# Fitting a nanobody to the helices of a GreA/GreB domain

Let's begin with the surface our binder covers. It consists of two helical stretches and a little of the loop between them, with leucines and methionines lying among charged and polar side chains. It belongs to a bacterial protein containing the N-terminal domain of transcription elongation factor GreA/GreB.

Here is the target: MPPKFEGGFLKSMDPKKLKVEKLKMWNENLAKLEEQLVVVQHKKGAAAQEGDLSENAAYTMAIEDAETLRVQIDQVKKIISDIEKS

And here is our starting nanobody: QVQLQESGGGLVQAGDSLRLSCAASGRTSSIYSMGWFRQAPGKEREFVAGINVRSGRTHYADFVKGRFTISRDNVKNTVYLQMNSLKPEDTAVYYCAAKGFDPEGGINILQDYWGQGTQVTVSS

Co-folded model of the target and the binder:
């Protein structure tokens, strides 16, 4: 081990620690997205009880929001998977 | 990051029209939704209109009732709110808003952006 100036000039980043930090960050992002999807699905259910669904803007917005969130969730899951394989 | 700048507000009479503009700058490729909210004195901010950047689908609050139209210029990263048949109850500060998703942005991959607001005053 080449301890250069233990007083802290450069300590090499531990690759395992960096990977754990990245995974923690991305799993927190994933959890936020999944929570938002749950909220949007509850809004969709509530709006569906309001009558004609084809003219219900709250319902159509909730459907679009859920589609967007699912795409975003899939993208984050792929990022996590790629980090896990590295 | 993204910055939003509104313009086009002013004082008009009932029945008049106004067009609001919101120019987005910065990391605008991360924006997937843009829209307008408004806030009258003593009231909570409320949704007015929104547009999905990818699909172009639009959504309107019930009180709009066909009087307002949201549109977007994809080249300029600018959204517009055409407001026709204005009423005194439309008096409010109008805010542009955008939602961004940037997986290359580190811990800030989801962002809500707000403009400073533009005053619309409709006198009877």
């Amino acid at each position: 081990m080449p301890p250069k100036f233990e007083g802290g000039f450069l300590k090499s980043m531990d690759p395992k620690k960096l990977k754990v930090e990245k995974l923690k960050m991305w799993n927190e992002n994933l959890a936020k997205l999944e929570e938002q999807l749950v909220v949007v699905q509850h809004k969709k259910g509530a709006a569906a009880q309001e009558g004609d669904l084809s003219e219900n803007a709250a319902y159509t917005m909730a459907i679009e929001d859920a589609e967007t969130l699912r795409v975003q969730i899939d993208q984050v899951k792929k990022i996590i998977s790629d980090i896990e394989k590295s | 990051q993204v910055q939003l700048q509104e313009s086009g507000g002013g004082l008009v009479q009932a029945g008049d029209s106004l067009r609001l503009s919101c120019a987005a700058s910065g990391r605008t490729s991360s924006i997937y939704s843009m829209g307008w909210f408004r806030q009258a004195p003593g009231k909570e901010r409320e949704f007015v209109a929104g547009i999905n950047v990818r699909s172009g689908r639009t959504h309107y609050a019930d009180f709009v009732k066909g009087r307002f139209t949201i549109s977007r210029d994809n080249v300029k990263n600018t959204v517009y709110l055409q407001m026709n048949s204005l009423k005194p109850e439309d008096t409010a500060v109008y805010y542009c808003a955008a939602k961004g998703f940037d997986p290359e942005g580190g811990i800030n991959i989801l962002q809500d952006y707000w403009g400073q607001g533009t005053q619309v005053t409709v006198s009877s």

Nothing here is measured: the structures are computed, and so is every verdict on binding. Residues are numbered sequentially along each chain, without an antibody numbering scheme.

We compare each mutant with the best design so far, the working design. The mutations fall in the nanobody's three binding loops, CDR1, CDR2 and CDR3. The starting design cannot be placed reliably on the target, so we begin without trustworthy contacts.

## Y32P

We first replace a CDR1 tyrosine, whose partners are unknown, with proline. The Y32P variant of the binder is predicted to lose affinity. Its placement stays uncertain. Proline restricts the backbone and may distort the loop, but that is only a guess.

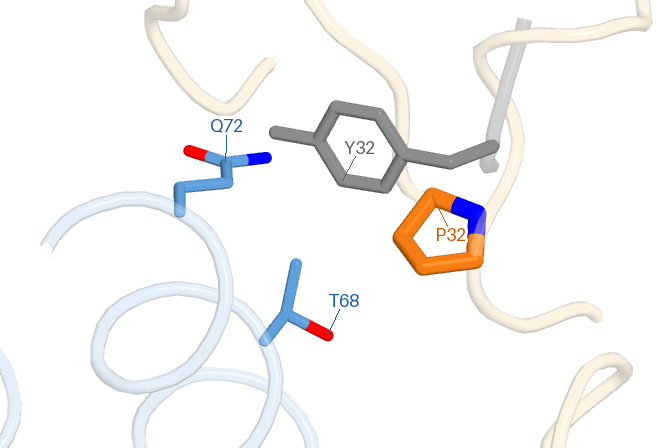
Y32P near target T68 and Q72, with the old side chain gray, the new one orange and target residues blue. These views use one predicted model apiece and draw its polar contacts as dashes; the description keeps to bonds found in a majority of the models.

## N52H

Now to CDR2, where an asparagine with no established contacts becomes histidine. With N52H installed, we expect an inferior binder. There is still no dependable pose to tell us why.

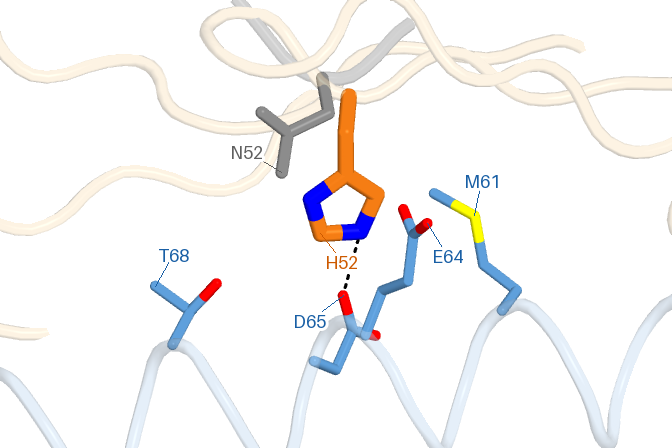
N52H with target M61, E64, D65 and T68.

## L110T

In CDR3, a leucine we cannot yet place becomes the smaller, more polar threonine. As a result of L110T, predicted affinity decreases. Losing hydrophobic surface may matter, though we have no reliable contacts to check.

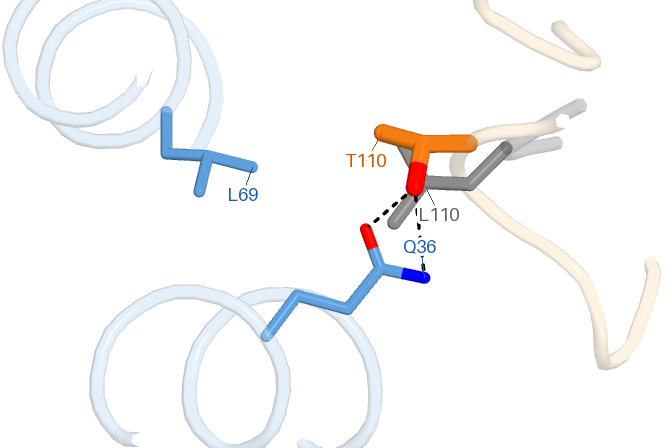
L110T near target Q36 and L69, with the old binder laid onto the new pose.

## N52K

Back at binder N52, we try lysine, long and positively charged. The N52K variant loses affinity in the model. The pose remains unresolved, but both larger replacements fall behind asparagine, so room may be limited here.

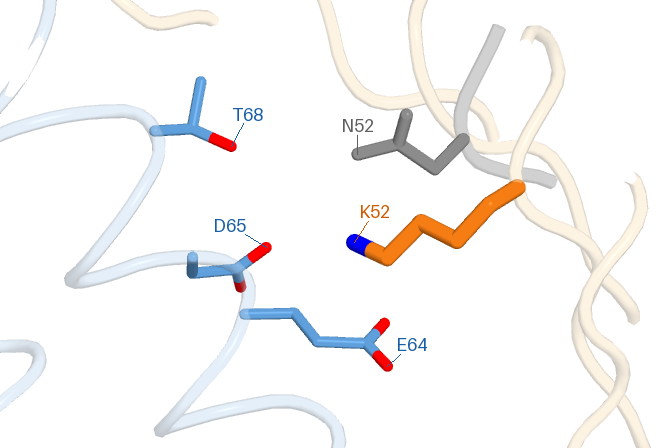
N52K with target E64, D65 and T68.

## H59S

Here a CDR2 histidine, its neighbours unknown, shrinks to serine. With H59S installed, the nanobody is predicted to be an inferior binder. Perhaps the ring is useful, but the complex is too uncertain to show how.

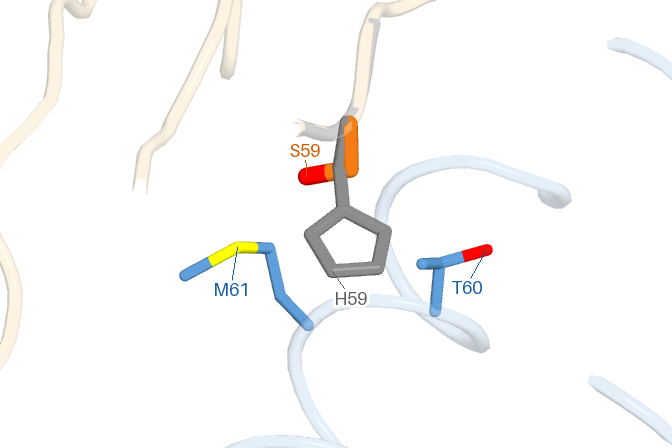
H59S near target T60 and M61, with the old binder overlaid on the new pose.

## Y32H + R57K + F101Y + I107W

This mutant alters all three loops, at positions whose partners we cannot yet name. As a result of these mutations, computed affinity decreases. With several changes and no settled placement, we cannot single out a cause.

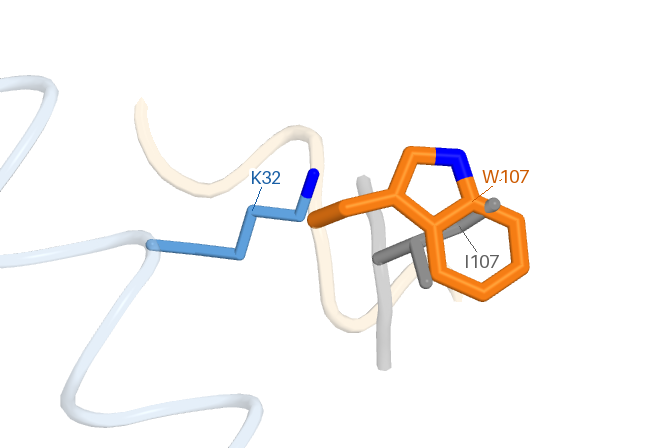
I107W beside target K32, with the old binder laid onto the new pose.

## F101H

What about changing binder F101 alone, swapping this still unplaced CDR3 ring for a smaller, polar one? The F101H variant is expected to lose affinity. That may reflect a preference for a hydrophobic ring, although the pose is again unreliable.

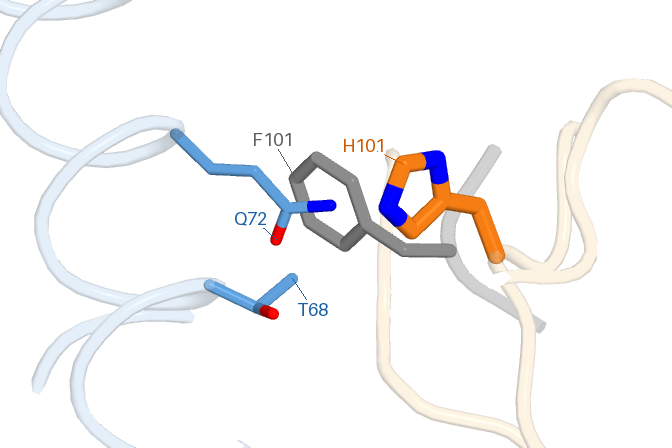
F101H near target T68 and Q72, with the old binder superimposed on the new pose.

## L110V

We return to binder L110 with valine, shorter but still hydrophobic. With L110V installed, the model gives us a roughly equivalent binder, and we keep leucine. Neither docks convincingly. Since valine resembles threonine in shape, polarity may explain the earlier loss.

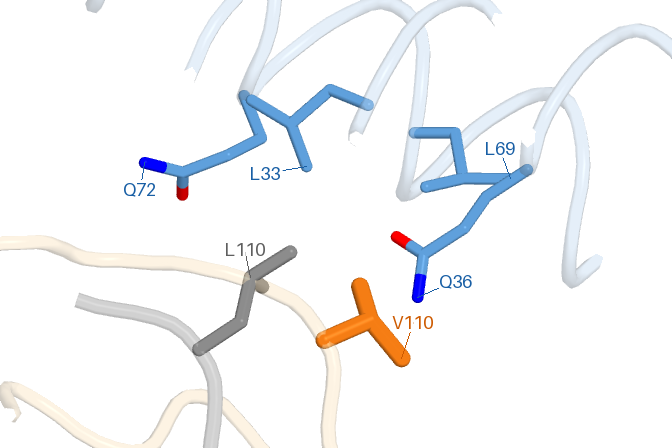
L110V with target L33, Q36, L69 and Q72.

## L110F

The same leucine now grows into phenylalanine. As a result of L110F, predicted affinity decreases. We have no firm contacts to explain it, but hydrophobicity alone seems insufficient, and a rigid ring may fit poorly.

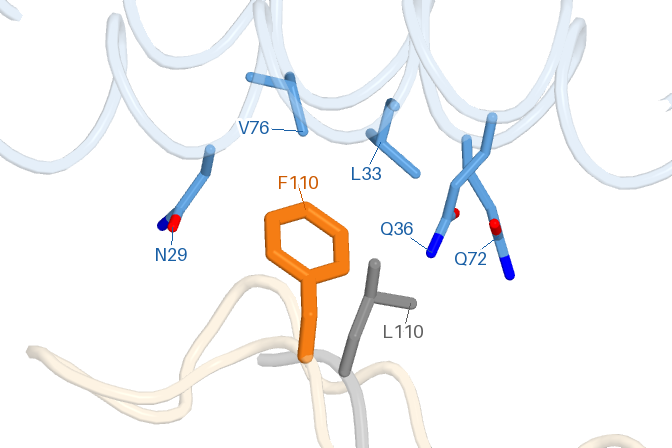
L110F with target N29, L33, Q36, Q72 and V76.

## N108L

Nearby in CDR3, an asparagine without known partners becomes leucine, similar in size but nonpolar. The N108L variant gains a great deal of predicted affinity, and it becomes our working design.

Now we have a pose we can read. Binder L108 rests against target W26 and N29, and its backbone hydrogen-bonds to target Q72, so it reaches both helices. Plausibly, leucine settles against the tryptophan more readily than a water-loving amide can, steadying the loop.

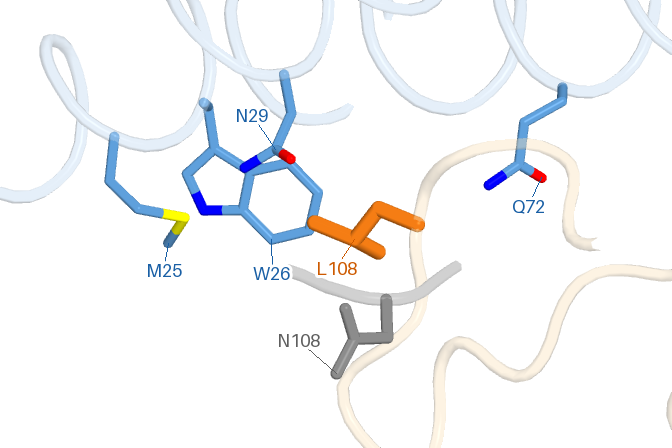
N108L near target M25, W26, N29 and Q72, with the old binder laid onto the new pose.

## K99N

Binder K99, in CDR3, lies against target D65 and forms a salt bridge with it. We substitute asparagine. With K99N installed, we expect a far inferior binder. The nanobody no longer has a reliable placement. A short, neutral side chain probably supplies neither the reach nor the charge that this acidic spot favors.

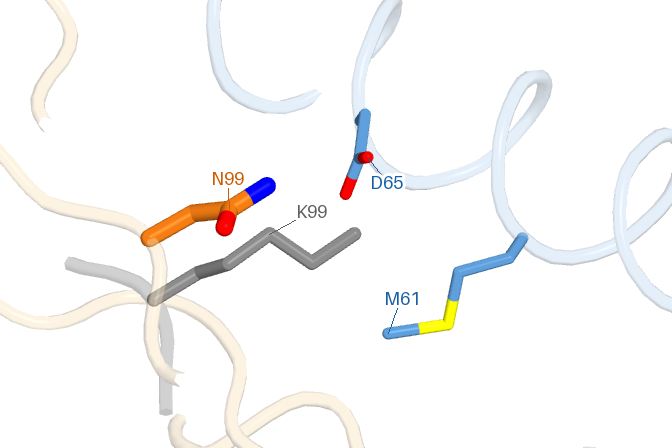
K99N with target M61 and D65.

## S33R

Binder S33, in CDR1, makes no lasting contact with the target. We lengthen it to arginine. As a result of S33R, predicted affinity increases, and we carry it forward alongside N108L.

The arginine lies along target M61 and forms salt bridges with E64 and D65. Elsewhere, binder Y32 now meets target D65, and the L108 backbone hydrogen-bonds to target N29. There are costs: L108 leaves target W26, and salt bridges disappear between binder K65 and target E55 and between binder K99 and target D65. Engaging both neighbouring acids with one long, positive side chain apparently outweighs them.

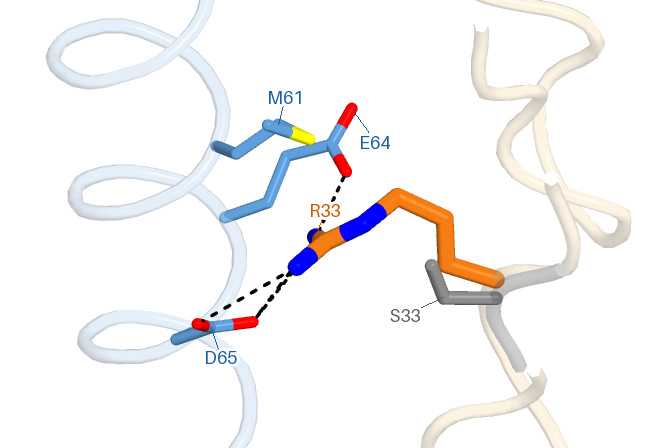
S33R with target M61, E64 and D65.

## R33N + S55R + I109L + L110M

Binder R33 holds those acids, while S55 in CDR2 has no steady partner. In CDR3, I109 grazes target K32, L33 and Q36, and L110 touches target L69 while its backbone hydrogen-bonds to Q36. The variant carrying all four mutations loses a great deal of computed affinity.

N33 only brushes target E64. Binder R55 gains a salt bridge to target E67, L109 sits against target K32 and Q36, M110 preserves leucine's contacts, and K99 regains its bridge to target D65. Losing R33 is the likeliest cause, though this mutant does not isolate it.

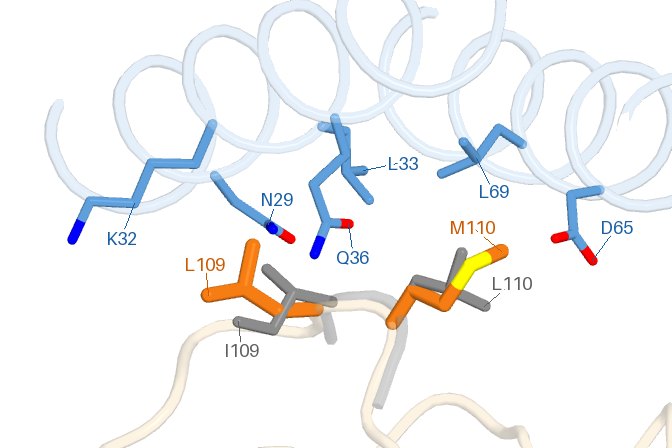
I109L + L110M with target N29, K32, L33, Q36, D65 and L69.

## R54Y + R57G + F101I + L110Y

In CDR2, R54 skims target T68 and R57 leans on target T60. In CDR3, F101 nestles among target L33, T68, L69 and Q72, while L110 meets target Q36 and L69. With all four replacements installed, the prediction is an inferior binder.

Neither Y54 nor G57 holds a contact, and I101 no longer reaches target L33. Y110 spreads over target Q36, V40, D65 and L69 and hydrogen-bonds to D65, but gives up the backbone bond to Q36. Binder G106 adds a backbone bond to target N29, and L108 meets target L33. The new contacts seem not to repay the losses, though we cannot apportion blame.

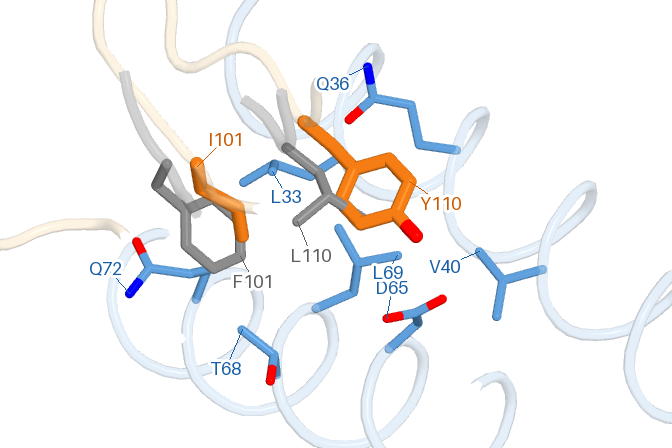
F101I + L110Y with target L33, Q36, V40, D65, T68, L69 and Q72.

## I107V

Binder I107, in CDR3, makes only glancing contact with target N29 and K32. We trim it to valine. The I107V variant roughly keeps its predicted affinity, and the working design stays unchanged. Valine grazes the same residues, while binder I109 settles against target K32. Presumably the missing carbon contributes little.

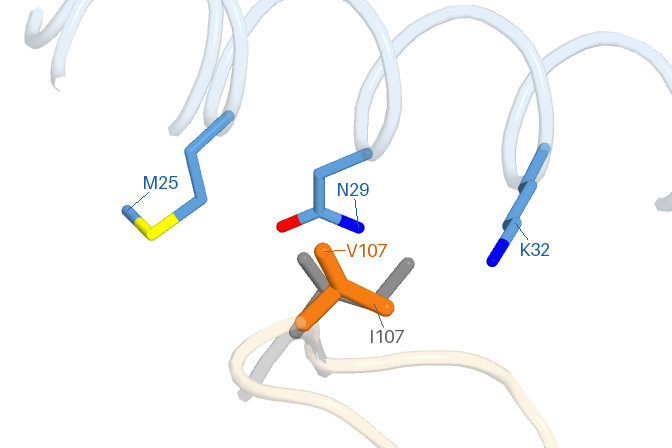
I107V with target M25, N29 and K32.

## H59K

Binder H59 fits against target T60, M61 and E64, hydrogen-bonding to T60 and E64. We put lysine there. As a result of H59K, modelled affinity decreases.

Lysine still touches target T60 and forms a salt bridge with E64, and binder K99 bridges to target D65 again. But histidine's hydrogen bonds and M61 contact are gone, and binder R57 leaves target T60. Since serine also falls short, the ring's shape and hydrogen bonding probably matter more than charge.

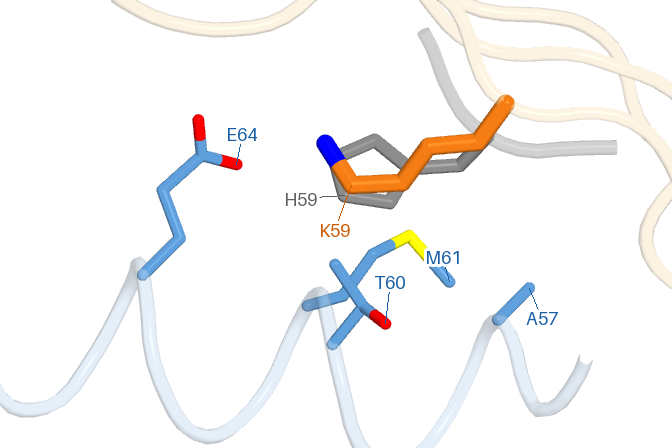
H59K with target A57, T60, M61 and E64.

## P103Y + I107L + I109L + L110M

These mutations all lie in CDR3. P103 has no steady partner, I107 and I109 only brush the helix around target K32, and L110 contacts target Q36 and L69. This variant gains predicted affinity and becomes the working design.

Binder L107 now lies against target M25, E28 and N29, and L109 against target K32 and L33. M110 retains the Q36 backbone bond and L69 contact, while Y103 finds no lasting partner. Leucine branches farther from the backbone than isoleucine, which may improve the fit, but no mutation earns sole credit. Notice that I109L + L110M also appear in the much poorer mutant containing R33N: a group's outcome need not describe each member.

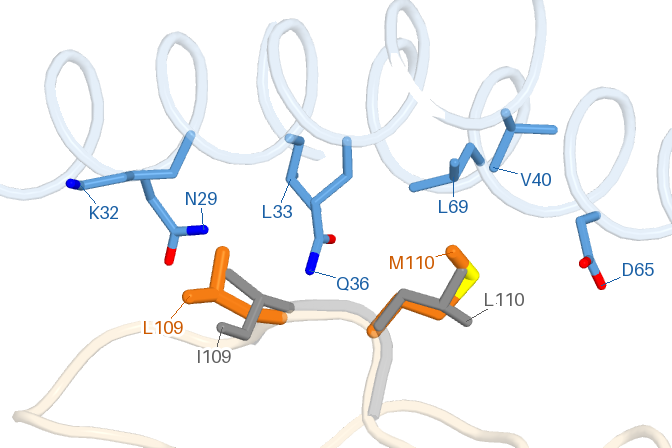
I109L + L110M with target N29, K32, L33, Q36, V40, D65 and L69.

## D112E

Binder D112, in CDR3, has no sustained target contact. Glutamate extends it by one carbon. With D112E installed, we expect an essentially equivalent binder, so we keep aspartate. E112 also stays off the target, which probably explains the indifference. Binder K99 recovers its salt bridge to target D65 without evident benefit.

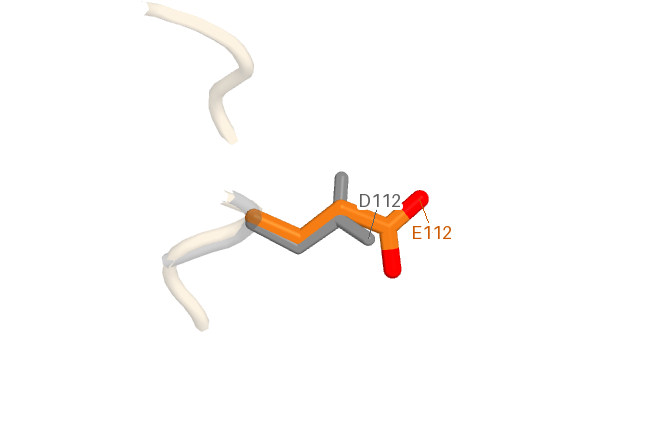
D112E, with no target residue close enough to draw.

## S33R + P103Y + I107L + N108L + I109L + L110M

Together, these retained mutations give our best design. It has a confidently modelled interface and is predicted to bind far better than the start.

Its sequence is: QVQLQESGGGLVQAGDSLRLSCAASGRTSSIYRMGWFRQAPGKEREFVAGINVRSGRTHYADFVKGRFTISRDNVKNTVYLQMNSLKPEDTAVYYCAAKGFDYEGGLLLMQDYWGQGTQVTVSS

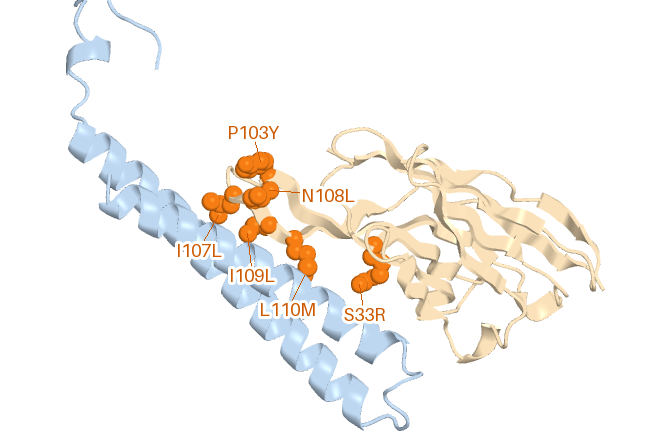
The whole final complex, with the target pale blue, the binder pale orange and side chains that differ from the start as orange spheres.

So what does this target want? Around its acidic E64 and D65, the predictions favor long, positive side chains at binder positions 33 and 99: arginine bridging both acids, and lysine lying against D65. They favor histidine at binder 59, hydrogen-bonding to target T60 and E64. In support, binder Y32 meets target D65 and T68, N52 meets target E64, R57 meets target T60, and framework F47 covers target A57 and M61.

Across the two helices, the predictions favor a hydrophobic CDR3. Phenylalanine at 101 spans both, and leucine at 108 brings the largest gain from a single mutation, although its final contact is a backbone bond to target N29. Leucines at 107 and 109 are favored as part of a group. Position 110 suits a nonpolar, nonaromatic side chain against target L69, with its backbone bonded to target Q36.

The predictions argue against shortening binder R33 or K99, putting proline at 32, enlarging N52, replacing H59 or F101, and placing threonine or an aromatic ring at 110. Nor do they reward positive charge everywhere near the acids: lysine at 52 or 59 lowers predicted affinity. Charge appears to help where the side chain also fits.